# Designing a nanobody against a CRM domain

The target was a CRM domain-containing protein from Pseudomonadota.

Target sequence: MPLSKKQIKFLRAKCHDLKAVIMLGQKGLTEEVLNELEIALTHHELVKIKLSVDDRDERKKMIVKICEKSQSKEVQSIGKTLSVYRVNPDKAIIEIPKG

Starting nanobody, numbered sequentially rather than by an antibody scheme: QVQLQESGGGLVQAGGSLRLSCAASGRSISDYDMGWFRKAPGKEREFVAAIRRDDGSTYYADSVKGRFAFSRDNAKNTVYLQMNSLKPEDTAVYYCVAYNFRKFGGSYYLARLYWGQGTQVTVSS

Structure prediction before any mutation:
């Protein structure tokens, strides 16, 4: 299910205090990066990723690939920084607003 | 810094059980969150389970939920993965991992991942 406008606004407010936990280098979504992202999403639900991709179109494609591979939702993309969200249904960490 | 050694793997028939152990040395596991990943031939390494150091909360991949139980024993500096109702699809090398998140301002920073050598689990049909 996609995030509602209210939910995105709430999560974007939390993003301004985030520091990148994952750095994506020229090798892209390596196995190690995917392992790091899985751990980060499981523990924190909202994660900031630094994309070291200079080309804007290439960066947009990488964002789609990140969200697909991690089963996460894009919350914010500013410059070379991407924030993604994935709820942990066993124990939600971030209390997002309903609806 | 922390060094991890898995044990308890082996060959088991479908429906059976195994308990994996991951013994740590060099540092106390109480300083780390812990996890298990597995790697089957021809597949990417996949997340299996995690346990938080702060409140002991456990998380499981959907494919193992209800069948696997993750526990930690700080006194023995060891974590365990109890694997029940095993399926051929569970065949893989299982890796123990230790990690922590450090705070920087309002953000979390993922520290280095420390991996064990792996233990083979083979489930025959």
């Amino acid at each position: 299910m996609p995030l509602s406008k209210k939910q995105i606004k709430f999560l974007r407010a939390k993003c301004h205090d985030l520091k990148a936990v994952i750095m994506l280098g020229q090798k892209g979504l390596t196995e190690e990066v995917l392992n790091e992202l899985e751990i980060a999403l499981t523990h924190h639900e909202l994660v900031k990723i630094k994309l070291s991709v200079d080309d804007r179109d290439e960066r947009k494609k990488m964002i789609v690939k990140i969200c697909e591979k991690s089963q996460s939702k894009e919350v914010q993309s500013i410059g070379k920084t991407l924030s993604v969200y994935r709820v942990n249904p066993d124990k939600a960490i971030i209390e997002i607003p309903k609806g | 810094q922390v060094q991890l050694q898995e044990s308890g793997g082996g060959l088991v028939q479908a429906g059976g059980s195994l308990r994996l152990s991951c013994a740590a040395s060099g540092r106390s596991i109480s300083d780390y969150d812990m996890g298990w990943f597995r790697k089957a031939p021809g597949k990417e390494r996949e997340f299996v389970a995690a346990i938080r150091r702060d409140d002991g909360s456990t998380y499981y991949a959907d494919s193992v939920k209800g069948r696997f139980a993750f526990s930690r024993d700080n006194a023995k500096n060891t974590v365990y993965l109890q694997m029940n109702s095993l399926k051929p699809e569970d065949t893989a090398v299982y890796y123990c991992v230790a990690y922590n998140f450090r705070k920087f301002g309002g953000s979390y920073y993922l520290a280095r991942l420390y991996w064990g050598q792996g233990t083979q689990v083979t489930v025959s049909s």

All structures here were computed, and every outcome reflects a predicted interface score, not a measured affinity.

## CDR2 and the aromatic contacts of CDR3

Trial 1 made the replacements D55W, Y99H and F101Y in the nanobody. D55 had formed a salt bridge with target K91. Y99 had packed on target I39 and H43, hydrogen bonding to the latter, while F101 lay against target I39, A40, H43 and H44. The variant was inferior to the starting design by the score, and no reliable binding pose emerged. Losing a charge pair while making both rings more polar may have been too disruptive.

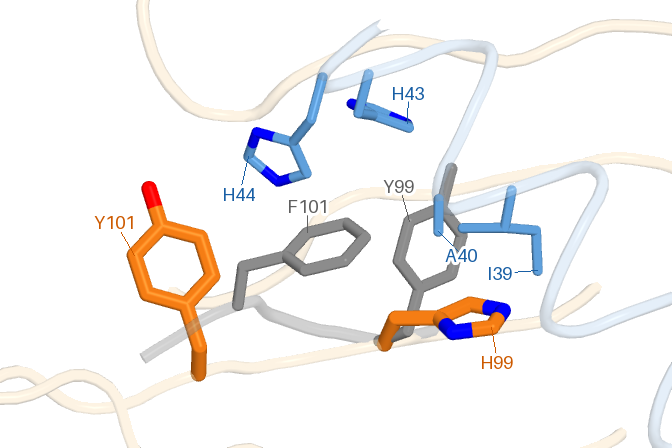
F101Y and Y99H are laid onto the earlier pose, with old side chains gray, new ones orange, and target I39, A40, H43 and H44 blue. Throughout, dashed lines are the polar contacts of just the one model drawn; the discussion ignores those that don't recur across predictions.

Trial 2 applied S57I and F104Y to the starting design. S57 had hydrogen bonded to target K91, and F104 had grazed target K19. Predicted binding improved greatly, and this variant became the current lead. I57 packed on K91, plausibly exploiting the hydrocarbon stem that lysine carries beneath its charge. Y104 made no stable contact, but elsewhere in CDR3, Y108 gained backbone-to-backbone hydrogen bonds with target K19 and V21, and L110 met target I22. The loop may have seated better, although neither replacement could be credited alone.

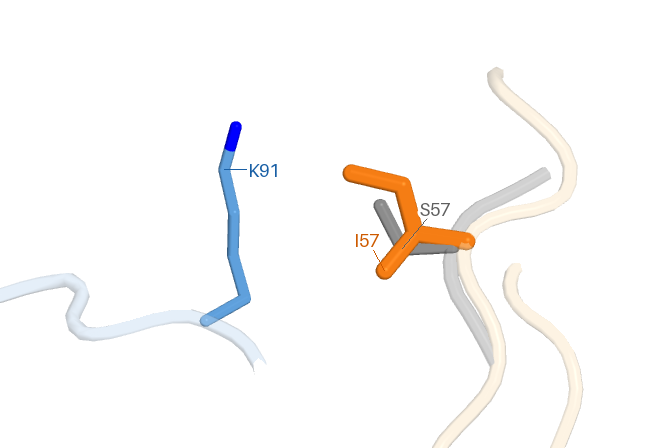
S57I is shown beside target K91.

## CDR1 and the middle of CDR3

Trial 3 combined D33K, G106T and Y109L. D33, in CDR1, had rested on target H43, G106 had brushed the target loop from D17 to K19, and Y109 had packed on target V21. These changes were predicted to impair binding severely, leaving the pose uncertain. Reversing the charge beside H43 was one possible cause, and restricting a flexible glycine with a branched side chain was another.

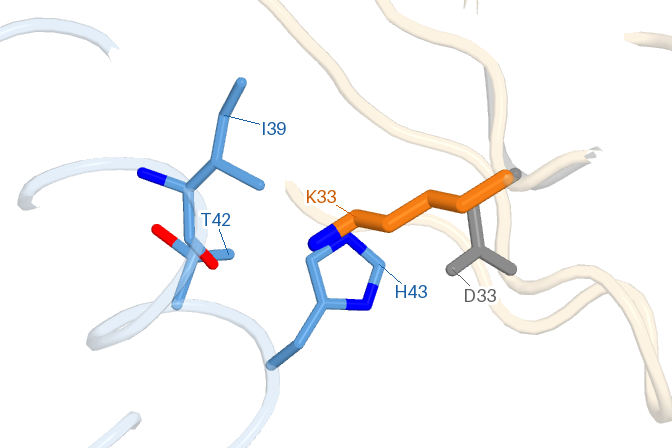
D33K is overlaid on the earlier pose near target I39, T42 and H43.

Trial 4 introduced G106H, Y108N and L113H. Besides the light contact at G106, this affected Y108, which lay against target K19 and H44, and L113, which packed on target E36 and I39. By the score, the variant was far inferior to the current lead, and it could not be placed confidently. Asparagine could in principle keep the backbone hydrogen bonds of Y108, but it lacks the broad ring that may have held the loop in position.

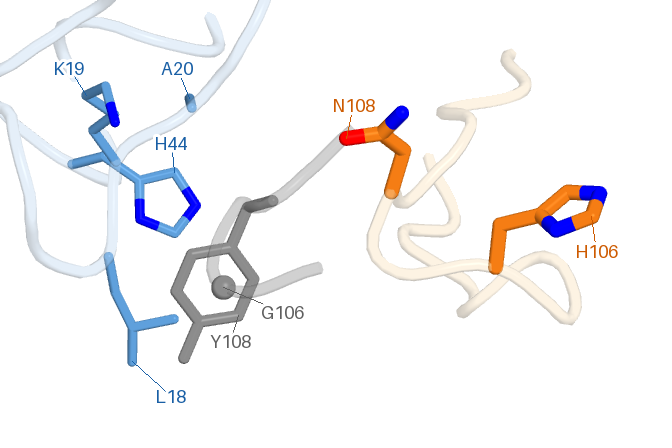
Y108N and G106H are overlaid on the earlier pose beside target L18, K19, A20 and H44.

Trial 5 paired A50P in CDR2 with G106Y. Both original residues had only skimmed the target, A50 at H43 and G106 at D17 to K19. Predicted binding was much impaired, with no dependable pose. Small residues can matter for shape even when they touch little: proline removes a backbone hydrogen bond donor, and tyrosine cannot readily adopt all the conformations open to glycine.

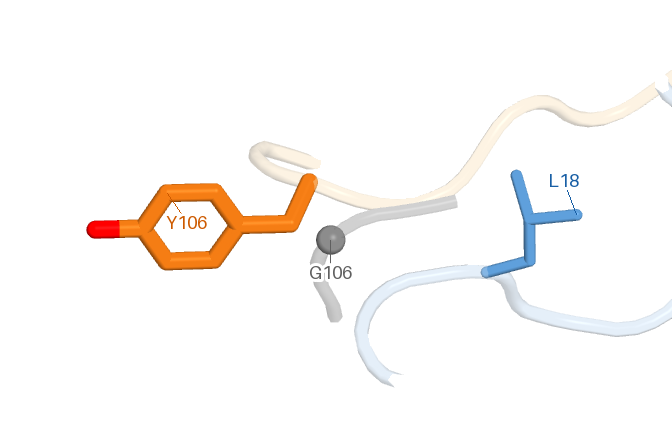
G106Y is shown with target L18.

## Position 59, between a target helix and loop

Trial 6 made Y59F, A111T and L113I. Y59, in CDR2, had packed on target T42, H43 and N88, and L113 on target E36 and I39; A111 had no lasting contact. The variant was superior by the score and became the current lead. F59 retained T42 and N88 but no longer packed on H43, I113 kept the same partners, and T111 stayed unengaged. The hydroxyl at position 59 appeared dispensable, but these contacts did not explain the gain.

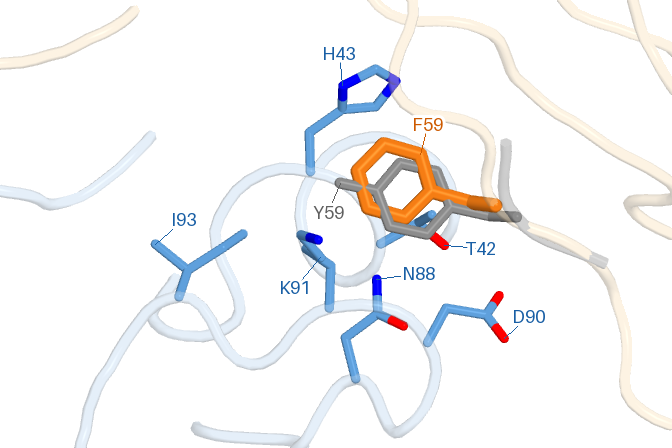
Y59F is shown among target T42, H43, N88, D90, K91 and I93.

Trial 7 tested D33P, F59R and Y108F. D33 had touched target H43, F59 had packed on target T42 and N88, and Y108 had contacted target H44 while pairing its backbone with target K19 and V21. The combination was predicted to impair binding greatly and gave no trustworthy pose. Flexible, charged arginine may have been a poor substitute for a flat ring, though the proline or the lost hydroxyl could also have contributed.

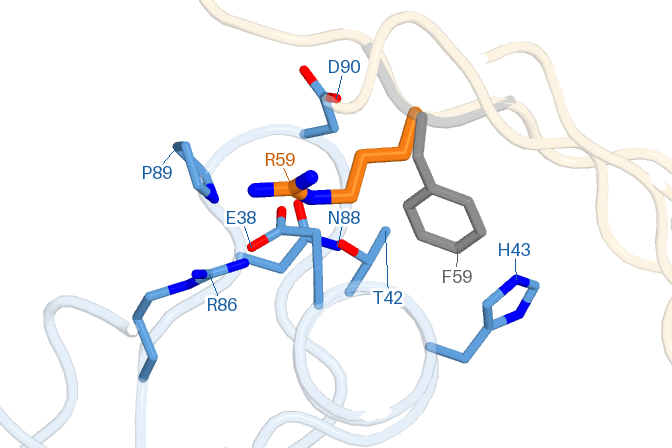
F59R is overlaid on the earlier pose near target E38, T42, H43, R86, N88, P89 and D90.

Trial 8 combined F59Y with Y99P, altering the ring against target T42 and N88 and the tyrosine against target I39 and H43. The result was far inferior by the score, and its position on the target was unresolved. Because earlier leads had accommodated Y59, suspicion fell mainly on Y99P, which removed both a packing surface and the hydrogen bond to H43 while constraining the base of CDR3.

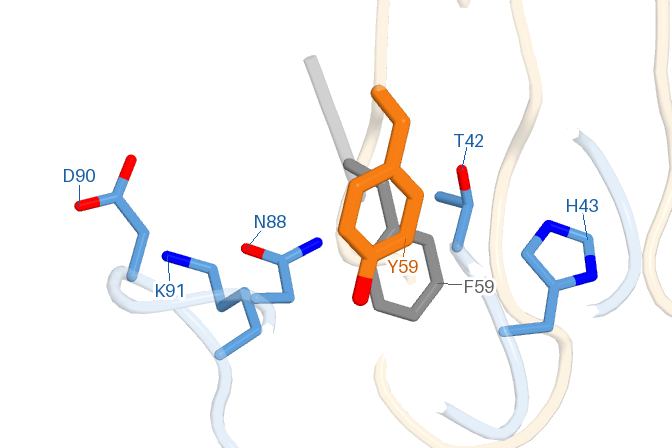
F59Y is shown with target T42, H43, N88, D90 and K91.

## CDR3 along the target's loop and helix

Trial 9 introduced I57V, G106K and S107P. I57 had packed on target K91, while G106 lightly touched target D17, and S107 target K19 and V21. A large impairment of binding was predicted, and no convincing pose was found. Valine shortened the reach toward K91, but a likelier problem was placing proline directly after a lost glycine, beside the backbone hydrogen bonds of Y108.

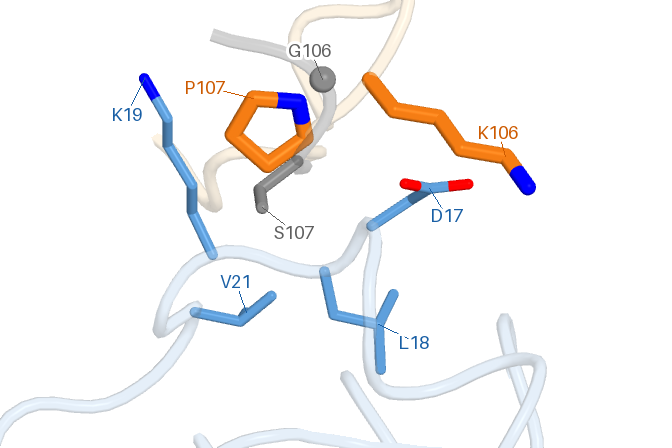
S107P and G106K are shown beside target D17, L18, K19 and V21.

Trial 10 made Y99F, S107A and Y108D. Y99 had supplied the hydrogen bond to target H43, S107 had grazed target K19 and V21, and Y108 had packed on target H44. This variant proved far inferior by the score and lacked a reliable pose. All three replacements removed a hydroxyl, and aspartate also put a charge where a ring had been, which may have been especially costly.

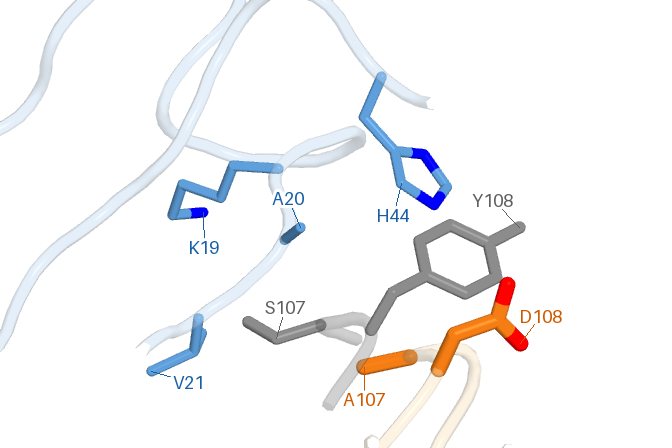
Y108D and S107A are overlaid on the earlier pose near target K19, A20, V21 and H44.

Trial 11 brought together D33L, Y99A and F101W. All three original residues had touched target H43, with Y99 also covering target I39, and F101 target I39, A40 and H44. Binding was predicted to be greatly impaired, and the arrangement of the complex was uncertain. Alanine probably left a gap that a larger ring two positions away could not fill, since packing depends on shape as well as volume.

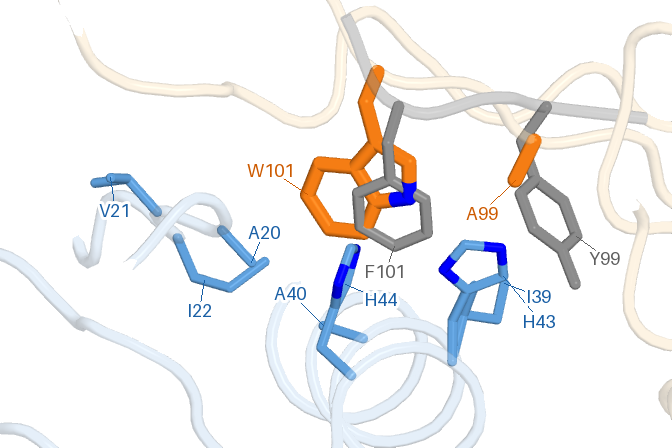
F101W and Y99A are shown among target A20, V21, I22, I39, A40, H43 and H44.

Trial 12 tested Y99F, S107Y and L110S. Y99 had bonded to target H43, S107 had sat lightly against target K19 and V21, and L110 had packed on target I22, E36 and I39. The score marked the variant as far inferior, with no credible pose. Serine would cover the two isoleucines poorly, and tyrosine may have crowded position 107. Y99F again came with other changes, so the value of that hydroxyl remained unsettled.

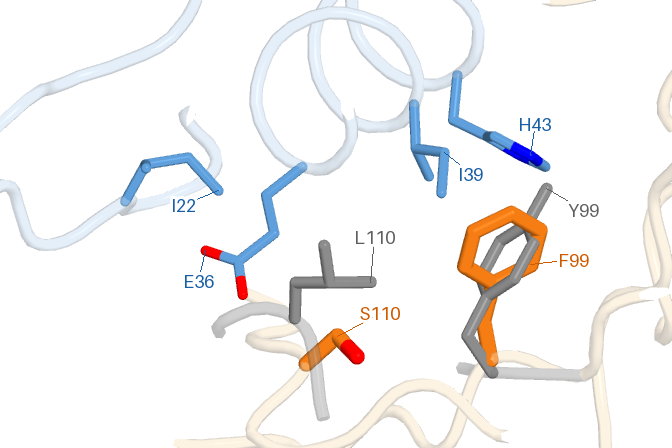
L110S and Y99F are overlaid on the earlier pose beside target I22, E36, I39 and H43.

Trial 13 combined I57S, N100D and G106Y. I57 had lain against target K91, N100 had no persistent contact, and G106 had just reached target D17. The replacements were predicted to impair binding severely, and no pose was well supported. Returning to serine may have surrendered useful packing. Every variant that replaced G106 had also fared badly, suggesting a role in loop shape, although that glycine was never changed alone.

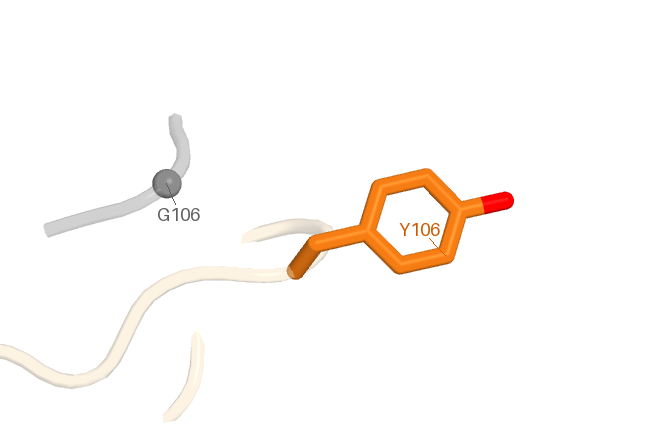
G106Y is overlaid on the earlier pose, with no target residue near enough to draw.

Trial 14 made F59T, F101N and S107K. F59 had covered target T42 and N88, F101 had covered target I39, A40, H43 and H44, and S107 had brushed target K19 and V21. By the score this design was far inferior, and it too could not be positioned reliably. Two broad rings had given way to small polar groups, and the new lysine may have been repelled by K19.

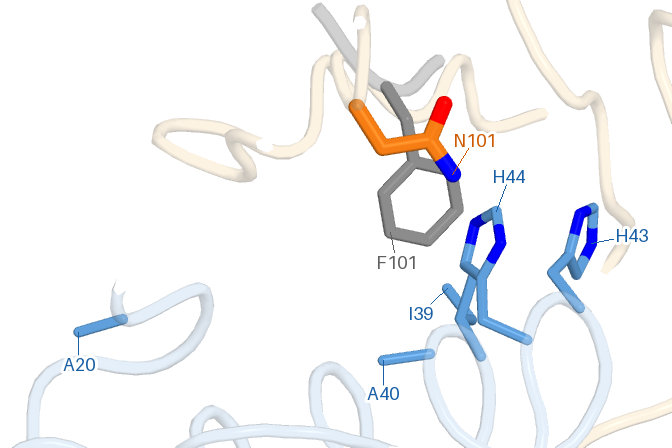
F101N is shown with target A20, I39, A40, H43 and H44.

## Position 109 and target V21

Trial 15 paired D33P with Y109K, changing residues that had packed on target H43 and V21, respectively. Predicted binding was greatly impaired. Both new residues kept those partners, but the nanobody shifted. Its framework lost the salt bridges from E44 to target K69 and from K65 to target D90, as well as the packing of F47 on target T42. Binder R52 gained contact with H43, while E44 approached the like-charged target E31. These distant electrostatic changes plausibly explained the decline.

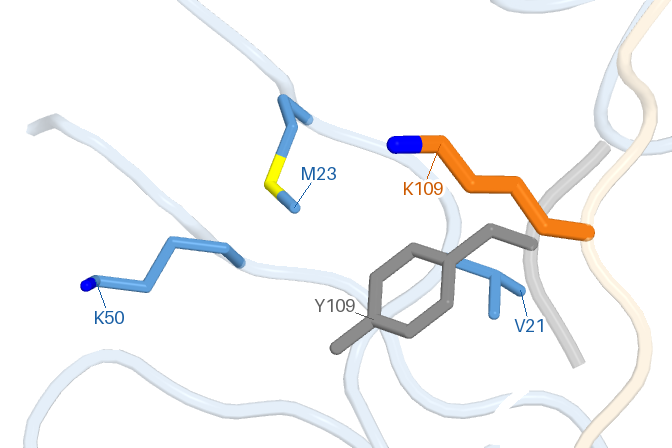
Y109K is shown near target V21, M23 and K50.

Trial 16 introduced F59Y, F101I and Y109S. F59 had contacted target T42 and N88, F101 the target patch of I39, A40, H43 and H44, and Y109 target V21. The variant was far inferior by the score and yielded no dependable pose. Isoleucine is hydrophobic but branched, and may not have reproduced the flat face of F101. The part played by Y109S could not be separated.

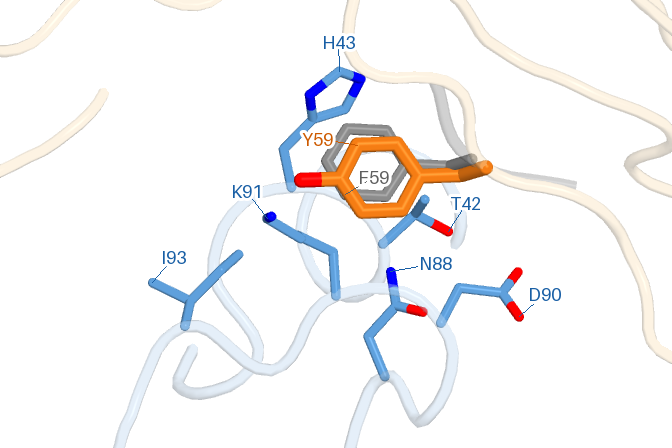
F59Y is shown beside target T42, H43, N88, D90, K91 and I93.

Trial 17 made Y109G, R112K and I113L. Y109 had packed on target V21 and I113 on target E36 and I39, while R112 had no stable contact. This combination was predicted to improve binding and became the current lead. G109 only grazed V21 and K112 remained unengaged, but the restored L113 reached target E32 and N35 as well as E36 and I39. Y104 now packed on target K19, and Y108 packed on V21 and hydrogen bonded to the backbone of target L46. Glycine may have let the loop resettle in a way that leucine, lysine and serine did not, though no variant isolated this effect.

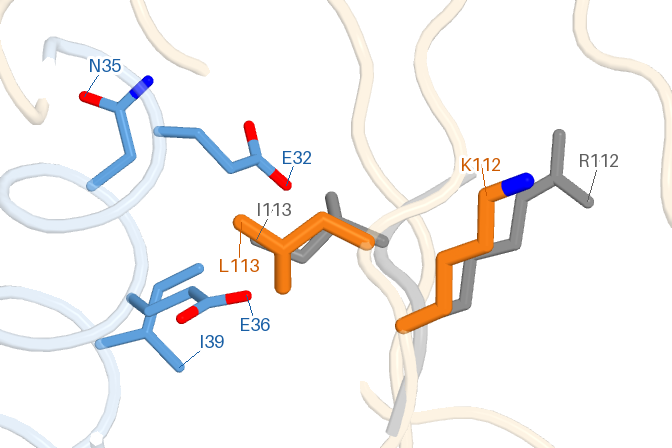
I113L and R112K are shown with target E32, N35, E36 and I39.

## What the predictions favor

The design from trial 17 was the best overall, far superior to the start by the score and with a confidently predicted interface. It carried S57I, Y59F, F104Y, Y109G, A111T and R112K.

Final sequence: QVQLQESGGGLVQAGGSLRLSCAASGRSISDYDMGWFRKAPGKEREFVAAIRRDDGITFYADSVKGRFAFSRDNAKNTVYLQMNSLKPEDTAVYYCVAYNFRKYGGSYGLTKLYWGQGTQVTVSS

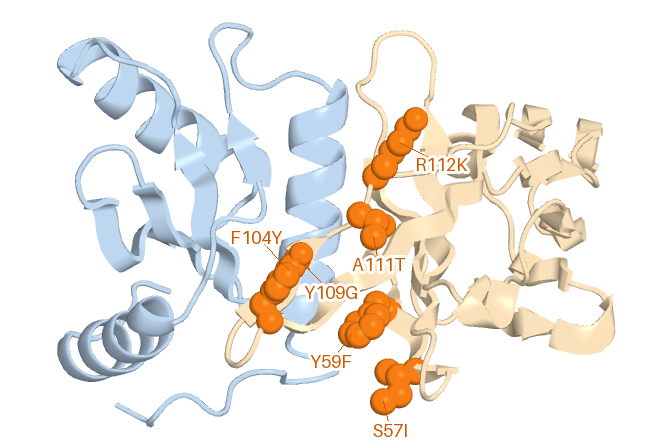
The final complex shows the target in pale blue and the binder in pale orange, with side chains that differ from the start as orange spheres.

The predictions favored a binder that covered the target helix around I39 and H43 with Y99 and F101, supported by D33 and by leucines at 110 and 113. Along the target loop from L18 to V21, they favored G106, a small S107 and an aromatic Y108, with glycine accepted at 109. In CDR2, they favored isoleucine at 57 against target K91 and a ring at 59 against target T42 and N88. The framework contributed packing through F37, F47 and W115, and salt bridges from E44, R45 and K65 to target K69, E31 and D90, respectively.

The changes to avoid, according to these predictions, were resizing or removing the central rings, adding a side chain at 106, introducing prolines at the sites tried, and shifting the pose away from the framework salt bridges. Because replacements always came in groups, these preferences were inferences from combinations rather than verdicts on single residues.